# Replacements in a minibinder against a bacterial ABM domain-containing protein

Target, an ABM domain-containing protein: MNEPYLQVIAHYFAKPGNGERVIELLAQLAPPTRAEPGNLDYAYFRSPVDPDHIVILERYRDAGGLDAHRETPHFQRIGIGEIIPLLDRRDVTRYMVLPDTGTATLPGAAR

Starting minibinder: SQPRKLLRRAFAPGLTPAQRQGWVAYLVDEFKDQPEARRLQRKFRRQGNKLTPELRRELREFVRRQ

Predicted complex (target, then binder):
């Protein structure tokens, strides 16, 4: 059954030469994050043209799931204590994703 | 309420310097579209990643307005 979820898109811009270390730390952070009851997905990707630019795609059941993530020991130790200090900039967007019902009443026409 | 939770984390006792720097950077990045958040981040870094009483007050005031 389709349920709404919170999509988080995080662009991490590591200090020059630190992208590799950020990836190593994300490999440590991702498994316990995926085990959180409110987490639905956690994936990270490194830019092929800027090795210090990393994108993280996270999904949570709702804002409460993201709030809980921020309180976990693994986020505070690895995310806050190790990853964030290696970044020059961090750009994060988030939004609720609603299920696509695909009903005939909304076939894509504007009202 | 989420900005208030983040503010509480940045000022918790017992944080390592790296953790306090991380929380402050995390907080001000959360509101990066605002020039005040960027100004506060620069001020924090110029002060050696230390939370002076003045900076603490400015950060709390900034978060309350969110």
């Amino acid at each position: 059954m389709n349920e709404p979820y919170l999509q988080v898109i995080a662009h991490y811009f590591a200090k020059p030469g630190n992208g590799e270390r950020v990836i190593e730390l994300l490999a440590q952070l991702a498994p316990p994050t995926r085990a959180e009851p409110g987490n639905l997905d956690y994936a990270y990707f490194r830019s092929p043209v800027d090795p210090d630019h990393i994108v993280i795609l996270e999904r949570y059941r709702d804002a409460g799931g993201l709030d809980a993530h921020r309180e976990t020991p693994h986020f505070q130790r690895i995310g806050i204590g190790e990853i964030i200090p290696l970044l020059d900039r961090r750009d994060v967007t988030r939004y609720m994703v609603l299920p696509d019902t695909g009903t005939a009443t909304l076939p894509g026409a504007a009202r | 309420s989420q900005p208030r939770k983040l503010l509480r984390r940045a000022f918790a006792p017992g944080l390592t310097p790296a953790q306090r720097q991380g929380w402050v950077a995390y907080l001000v990045d959360e509101f990066k579209d605002q020039p005040e958040a960027r100004r506060l981040q620069r001020k924090f870094r110029r002060q050696g990643n230390k939370l002076t009483p003045e900076l603490r007050r400015e950060l709390r005031e900034f978060v309350r307005r969110q």

All structures and outcomes here are computed, so experiments might show different effects on binding.

## Variant 1: A to T at position 18, Y to S at position 26

This variant scores below the starting design, which remains the incumbent. In that design's second helix, binder Y26 hydrogen-bonds to target R70 and lies against R70, F75, I80 and R90, while binder A18 only grazes the target. The variant has no reliable pose. Serine may be too small to cover the ring's patch, though either replacement could be responsible.

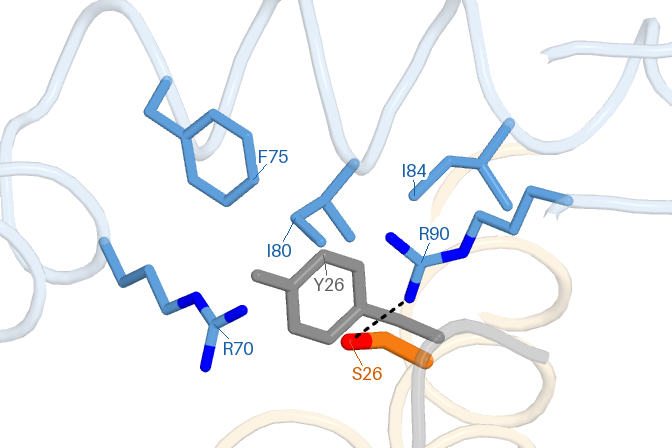
Y to S at position 26 beside target R70, F75, I80, I84 and R90, with the old side chain gray, the new orange and the target's residues blue. Throughout, dashed lines are the polar contacts of just the one model drawn; the discussion ignores those that don't recur across predictions.

## Variant 2: Y to T at position 26, E to F at position 30

The result is a poorer predicted binder, with no trustworthy placement. Binder E30 forms salt bridges with target R70, R90 and R94 in the incumbent. Phenylalanine cannot supply that charge, and threonine has little of tyrosine's reach.

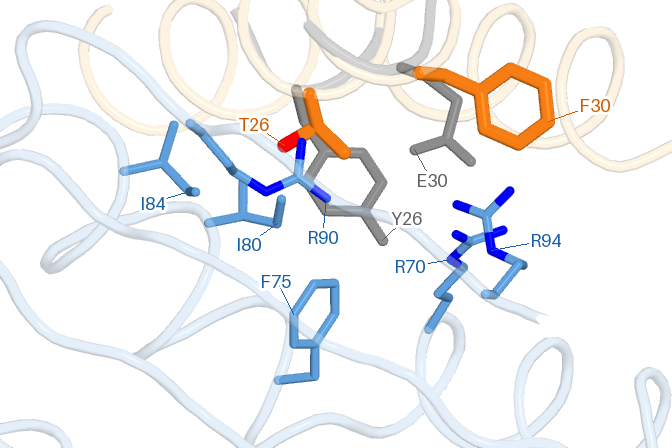
Y to T at position 26 and E to F at position 30, overlaid on the earlier pose near target R70, F75, R90 and R94.

## Variant 3: Q to I at position 2, Y to Q at position 26, E to A at position 30

The variant scores below the incumbent, and its pose is uncertain. Binder Q2, in the first helix, only brushes target D67 and R70. The likelier costs are a polar amide facing target F75 and I80 and the loss of the acid at binder position 30.

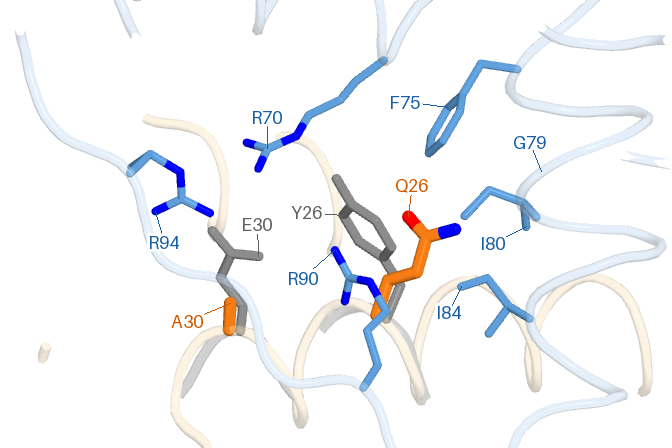
Y to Q at position 26 and E to A at position 30, overlaid on the earlier pose near target R70, F75, I80 and R94.

## Variant 4: Q to P at position 21, Y to E at position 26

This pair makes a poorer predicted binder that cannot be docked with confidence. Binder Q21 hardly meets target P85, but proline could distort the second helix. Glutamate might suit the target's arginines, yet it would bring charge close to nonpolar F75 and I80.

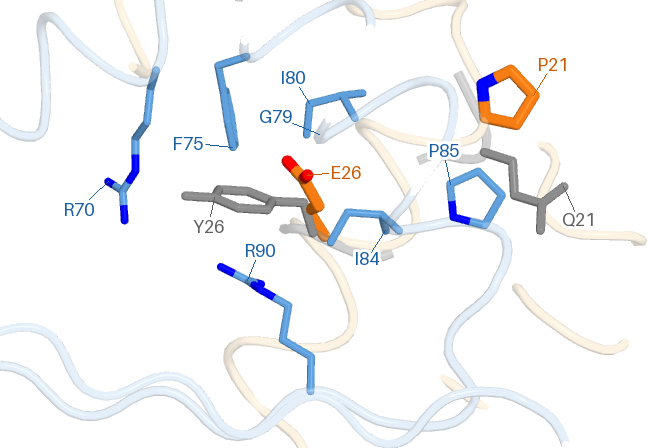
Y to E at position 26 and Q to P at position 21, overlaid on the earlier pose near target R70, F75, I80 and P85.

## Variant 5: R to H at position 9, G to R at position 22, Y to F at position 26

The combination scores below the incumbent and has no dependable pose. Histidine is unlikely to keep binder R9's salt bridge to target E71, and arginine may crowd the spot where binder G22 skims target I80, I84 and P85. With those changes present, the result says little about losing the tyrosine hydroxyl.

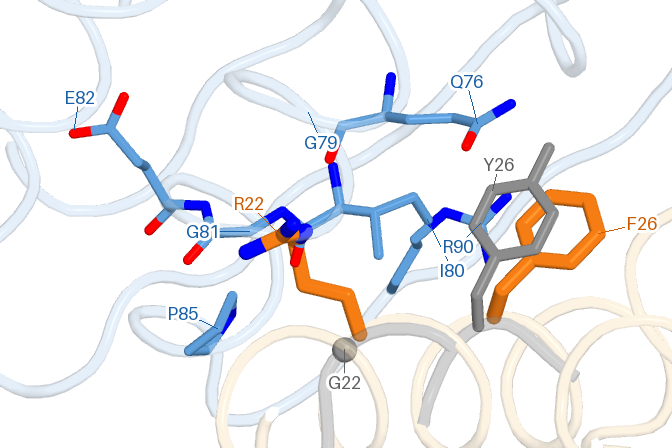
Y to F at position 26 and G to R at position 22, overlaid on the earlier pose near target I80, G81, P85 and R90.

## Variant 6: Q to R at position 21, Y to K at position 26, E to W at position 30, K to E at position 32

Together these give a poorer predicted binder, without a settled pose. Binder K32, in a loop, rests against target D91, which glutamate could repel. The binder also gains positive charge at positions 21 and 26 and loses the acid facing the target's arginines.

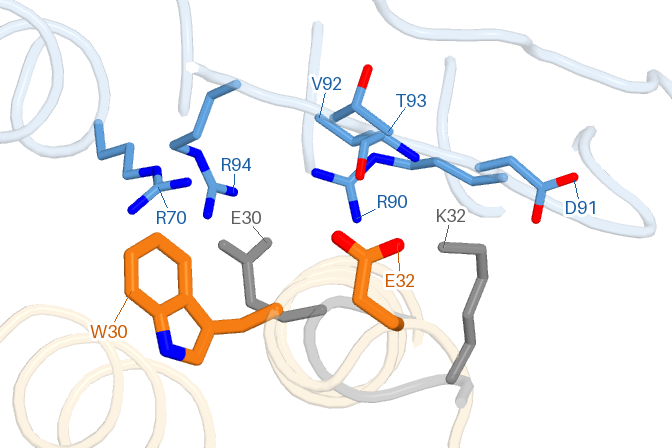
K to E at position 32 and E to W at position 30, overlaid on the earlier pose near target R70, R90, D91 and R94.

## Variant 7: K to R at position 5, R to F at position 9

This first-helix variant scores below the incumbent, and its placement is unresolved. Binder K5 only just reaches target E71, and arginine keeps its charge. Phenylalanine cannot reproduce binder R9's salt bridge with E71, making it the likelier cause.

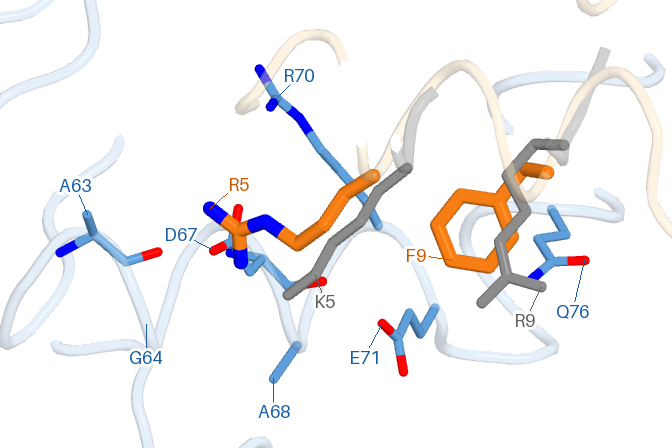
R to F at position 9 and K to R at position 5, overlaid on the earlier pose near target D67, E71 and Q76.

## Variant 8: K to T at position 5, Q to E at position 19, D to N at position 29, R to L at position 45

The variant is a poorer predicted binder with no credible pose. Binder K5, Q19 and D29 make only glancing contact, and R45, in the third helix, has no stable contact. Removing charges near target E71 and R90 may matter, but the contacts offer no firm explanation.

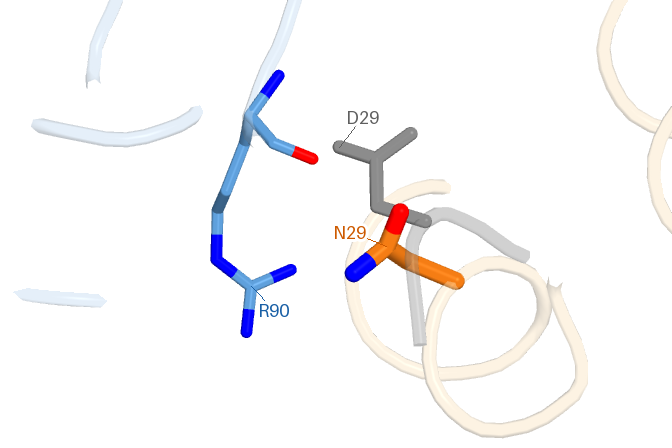
D to N at position 29 beside target R90.

## Variant 9: Q to R at position 2, A to K at position 18, Y to R at position 26

This set scores below the incumbent and yields no convincing pose. Binder positions 2 and 18 are peripheral in the starting design. Arginine at position 26 would approach target R70 and R90, so repulsion is plausible.

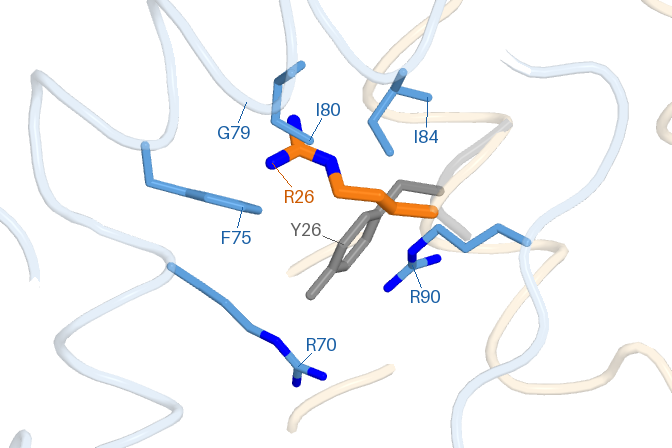
Y to R at position 26, overlaid on the earlier pose near target R70, F75, I80 and R90.

## Variant 10: W to Y at position 23, Y to M at position 26

The pair scores above the starting design and becomes the incumbent. Binder W23 lay against target Q76 and I80; Y23 keeps the I80 contact and hydrogen-bonds to Q76. Binder M26 gives up the hydrogen bond to target R70 and the contact with R90, but still meets R70, F75 and I80 and adds I84. A flexible nonpolar chain may follow this surface well, although the credit cannot be divided between the replacements.

Elsewhere, binder A18 and Q21 settle against target P85, and binder E30 loses its salt bridge to target R94.

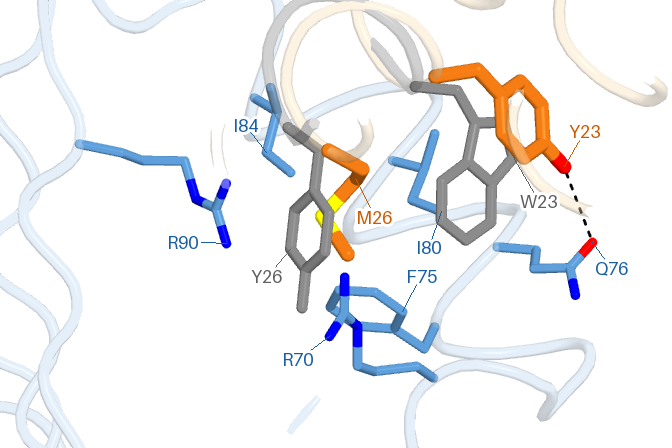
Y to M at position 26 and W to Y at position 23 beside target R70, F75, Q76, I80 and I84.

## Variant 11: A to S at position 18, A to K at position 25, D to W at position 29, Q to H at position 41

This is a far better predicted binder, and all four replacements carry forward. At binder position 29, a salt bridge to target R90 gives way to a broad ring lying across I84, L87 and the strand residues D88, R89 and R90. Binder A25 hardly reached the target, whereas K25 rests on I84 and hydrogen-bonds to the backbone of I84, P85 and L87. Carbonyls exposed at the end of a helix suit lysine's positive tip, which may offset the like charge of target K15 nearby.

Binder S18 trades alanine's contact with target P85 for a hydrogen bond to the G81 backbone, while binder H41 makes no lasting contact. Binder R9 gains contact with target Q76, and binder M26 shifts from target R70 to R90. Binder K32 gains a salt bridge to target D91 and loses a hydrogen bond to the V92 backbone. No single replacement can be credited.

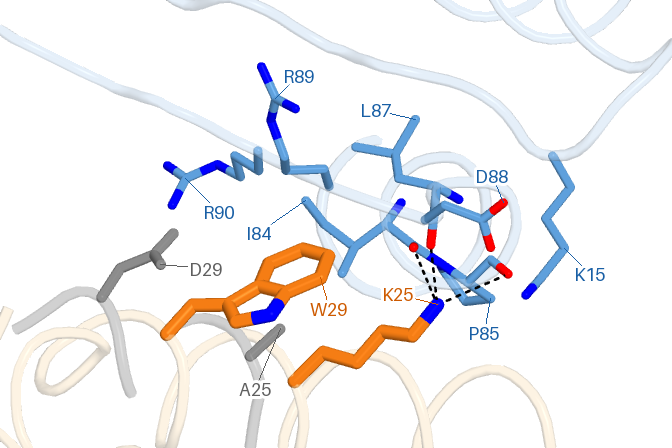
D to W at position 29 and A to K at position 25 beside target K15, I84, P85, L87, D88, R89 and R90.

## Variant 12: G to W at position 22, W to V at position 29

The variant scores far below the incumbent and lacks a reliable pose. Valine probably cannot span target I84 to R90 as binder W29 does, and tryptophan may not fit where binder G22 passes target I80, I84 and P85.

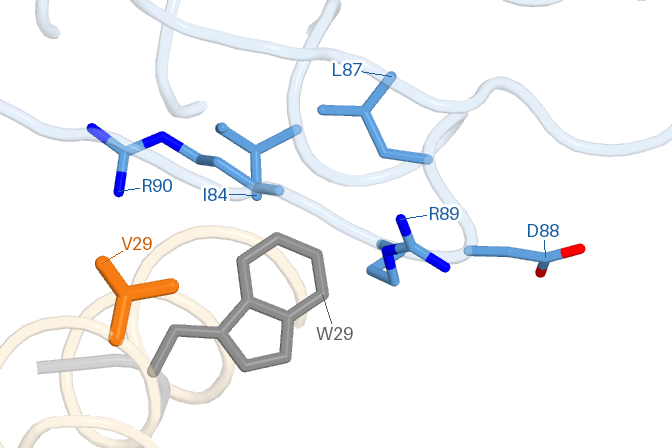
W to V at position 29, overlaid on the earlier pose near target I84, L87, D88, R89 and R90.

## Variant 13: M to Y at position 26, W to D at position 29

Restoring these starting residues gives a poorer predicted binder. Binder Y26 keeps methionine's contacts and regains the hydrogen bond to target R70, but binder D29 offers only a salt bridge to target R90. Binder K5 loses its salt bridge to target E71. Binder K25 loses its hydrogen bond to the target I84 backbone while moving away from K15 and against L87, and binder Y23 gains packing on target Q76. These gains apparently do not repay the losses, notably the tryptophan's broad coverage.

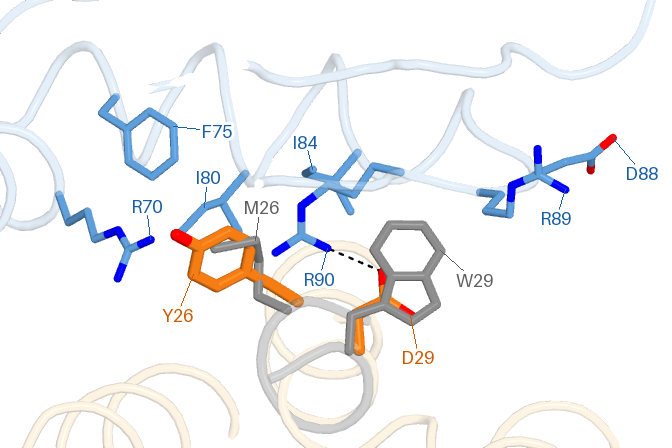
M to Y at position 26 and W to D at position 29 beside target R70, F75, I84, R89 and R90.

## Variant 14: Q to L at position 19, K to Y at position 25, E to A at position 30

These replacements score far below the incumbent, leaving the pose undetermined. Tyrosine is unlikely to reproduce binder K25's backbone hydrogen bonds, and alanine removes binder E30's salt bridge to target R70. Binder Q19 only grazes target G81, so it seems less important.

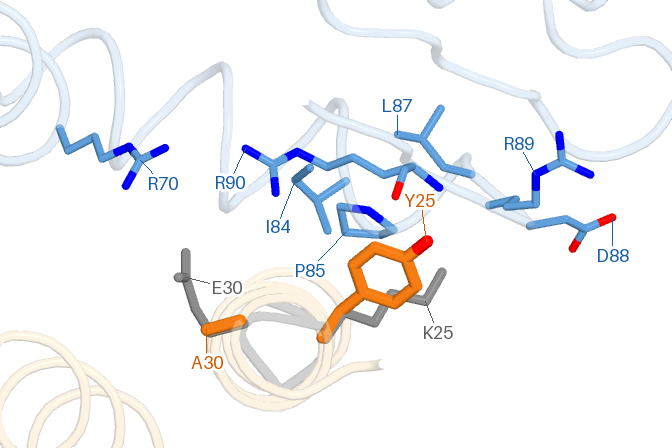
K to Y at position 25 and E to A at position 30, overlaid on the earlier pose near target R70, I84, P85 and L87.

## Variant 15: G to A at position 22, K to R at position 32

This variant is a far poorer predicted binder, with no assured placement. Even a methyl group at binder position 22 may obstruct the approach to target I80, I84 and P85. Alternatively, arginine may fit badly where binder K32 pairs with target D91 and hydrogen-bonds to the R90 backbone.

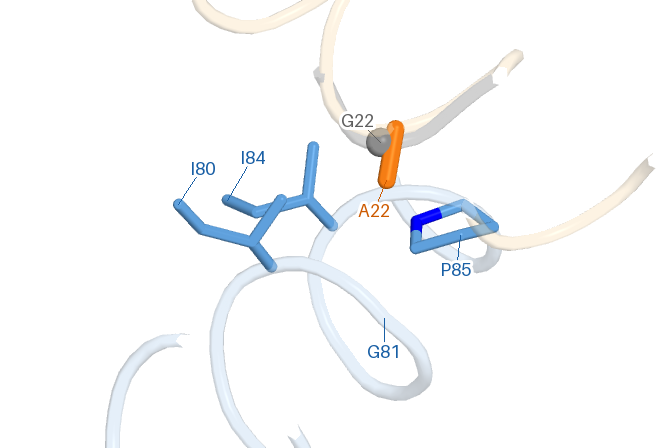
G to A at position 22, overlaid on the earlier pose near target I80, G81, I84 and P85.

## Variant 16: S to K at position 1, M to L at position 26

The pair scores far below the incumbent. Binder position 1 has no stable contact before or after. Binder L26 keeps target I84 and R90 but loses F75 and I80, and binder R9 loses contact with target Q76. Leucine's shorter, branched chain seems unable to match methionine's reach, so being nonpolar is probably not enough here.

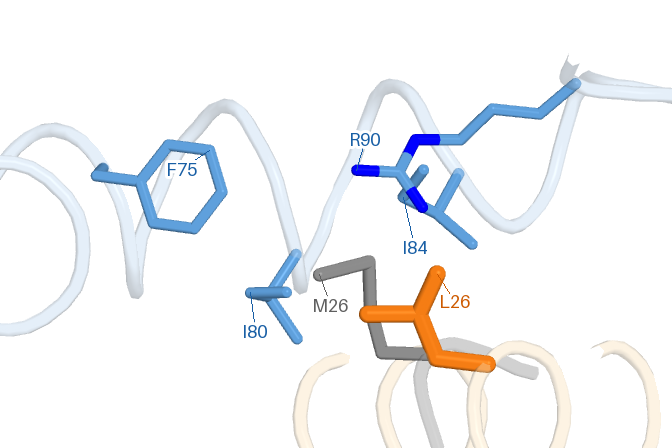
M to L at position 26 beside target F75, I80, I84 and R90.

## Variant 17: P to A at position 3, Q to L at position 47, N to H at position 49

The result is a far better predicted binder and takes over as the incumbent. These binder positions lie in the first helix, the third helix and a loop, and none touches the target consistently before or after. An effect on the binder's own fold is possible, but the contacts do not explain the gain.

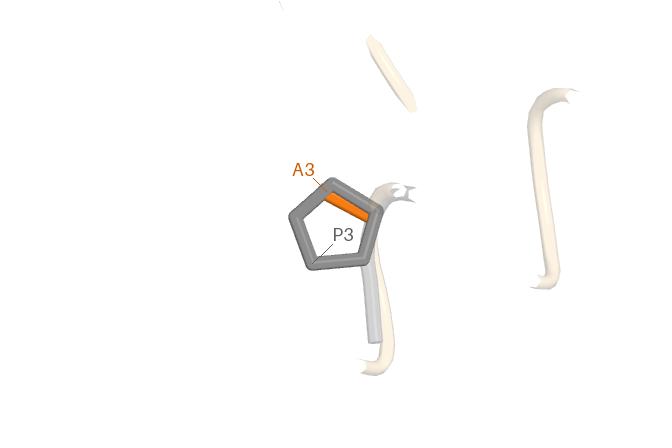
P to A at position 3, with no target residue close enough to draw.

## Variant 18: Y to L at position 23, E to D at position 30

This variant scores far below the incumbent and has no trustworthy pose. Leucine lacks both the ring and the hydroxyl with which binder Y23 engages target I80 and Q76. Binder E30 now only brushes target R70, so position 23 is the likelier cause.

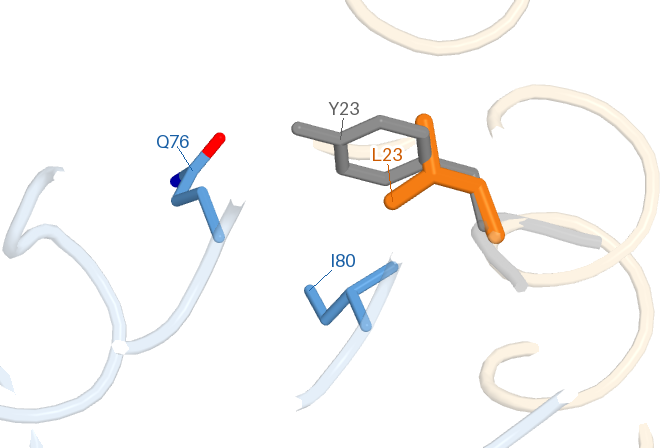
Y to L at position 23, overlaid on the earlier pose near target Q76 and I80.

## Variant 19: Q to V at position 2, K to R at position 5, R to Q at position 9

The combination is a far poorer predicted binder. The pose shifts, and binder position 2 loses its faint contacts. Binder R5 keeps the salt bridge to target E71 and packs against it, but Q9 loses the bridge R9 made to E71 and only grazes Q76. As in variant 7, arginine at position 5 does not appear to make up for its removal at position 9.

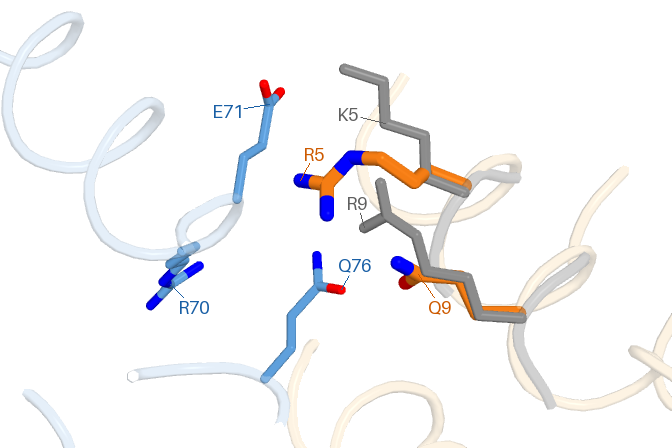
R to Q at position 9 and K to R at position 5 beside target R70, E71 and Q76.

## The final design and what the target favors

Variant 17 is the best overall. It carries the replacements from variants 10, 11 and 17, scores far above the start and has a confidently predicted interface.

Final sequence: SQARKLLRRAFAPGLTPSQRQGYVKMLVWEFKDQPEARRLHRKFRRLGHKLTPELRRELREFVRRQ

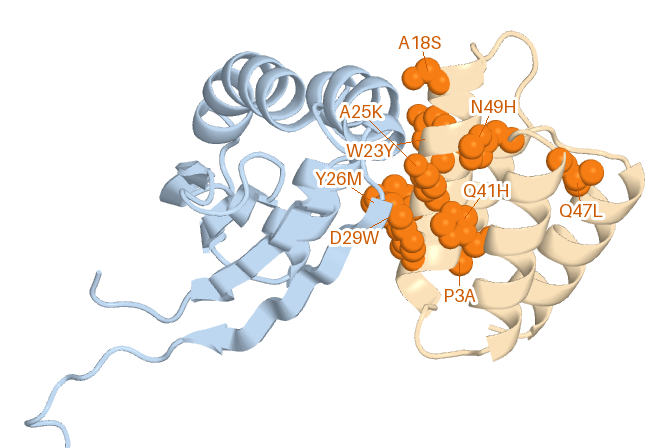
The final complex, with the target pale blue, the binder pale orange and side chains that differ from the start as orange spheres.

The predictions favor a second helix that covers the target's nonpolar patch: a long, flexible side chain at binder position 26 for target F75, I80 and I84, and a large aromatic at position 29 reaching from I84 to R90. Around these, they favor binder Y23 for target Q76 and I80, K25 for the backbone of target I84, P85 and L87, and S18 for the backbone of target G81, with binder Q21 against target P85. Positive side chains hold the edges, binder K5 and R9 at target E71 and binder K32 at target D91.

Because replacements always come in groups, the cautions are inferences. The predictions argue against any side chain on binder G22, a short or charged residue at position 26, a small one at position 29, leucine at position 23, and loss of the positive charge at position 9.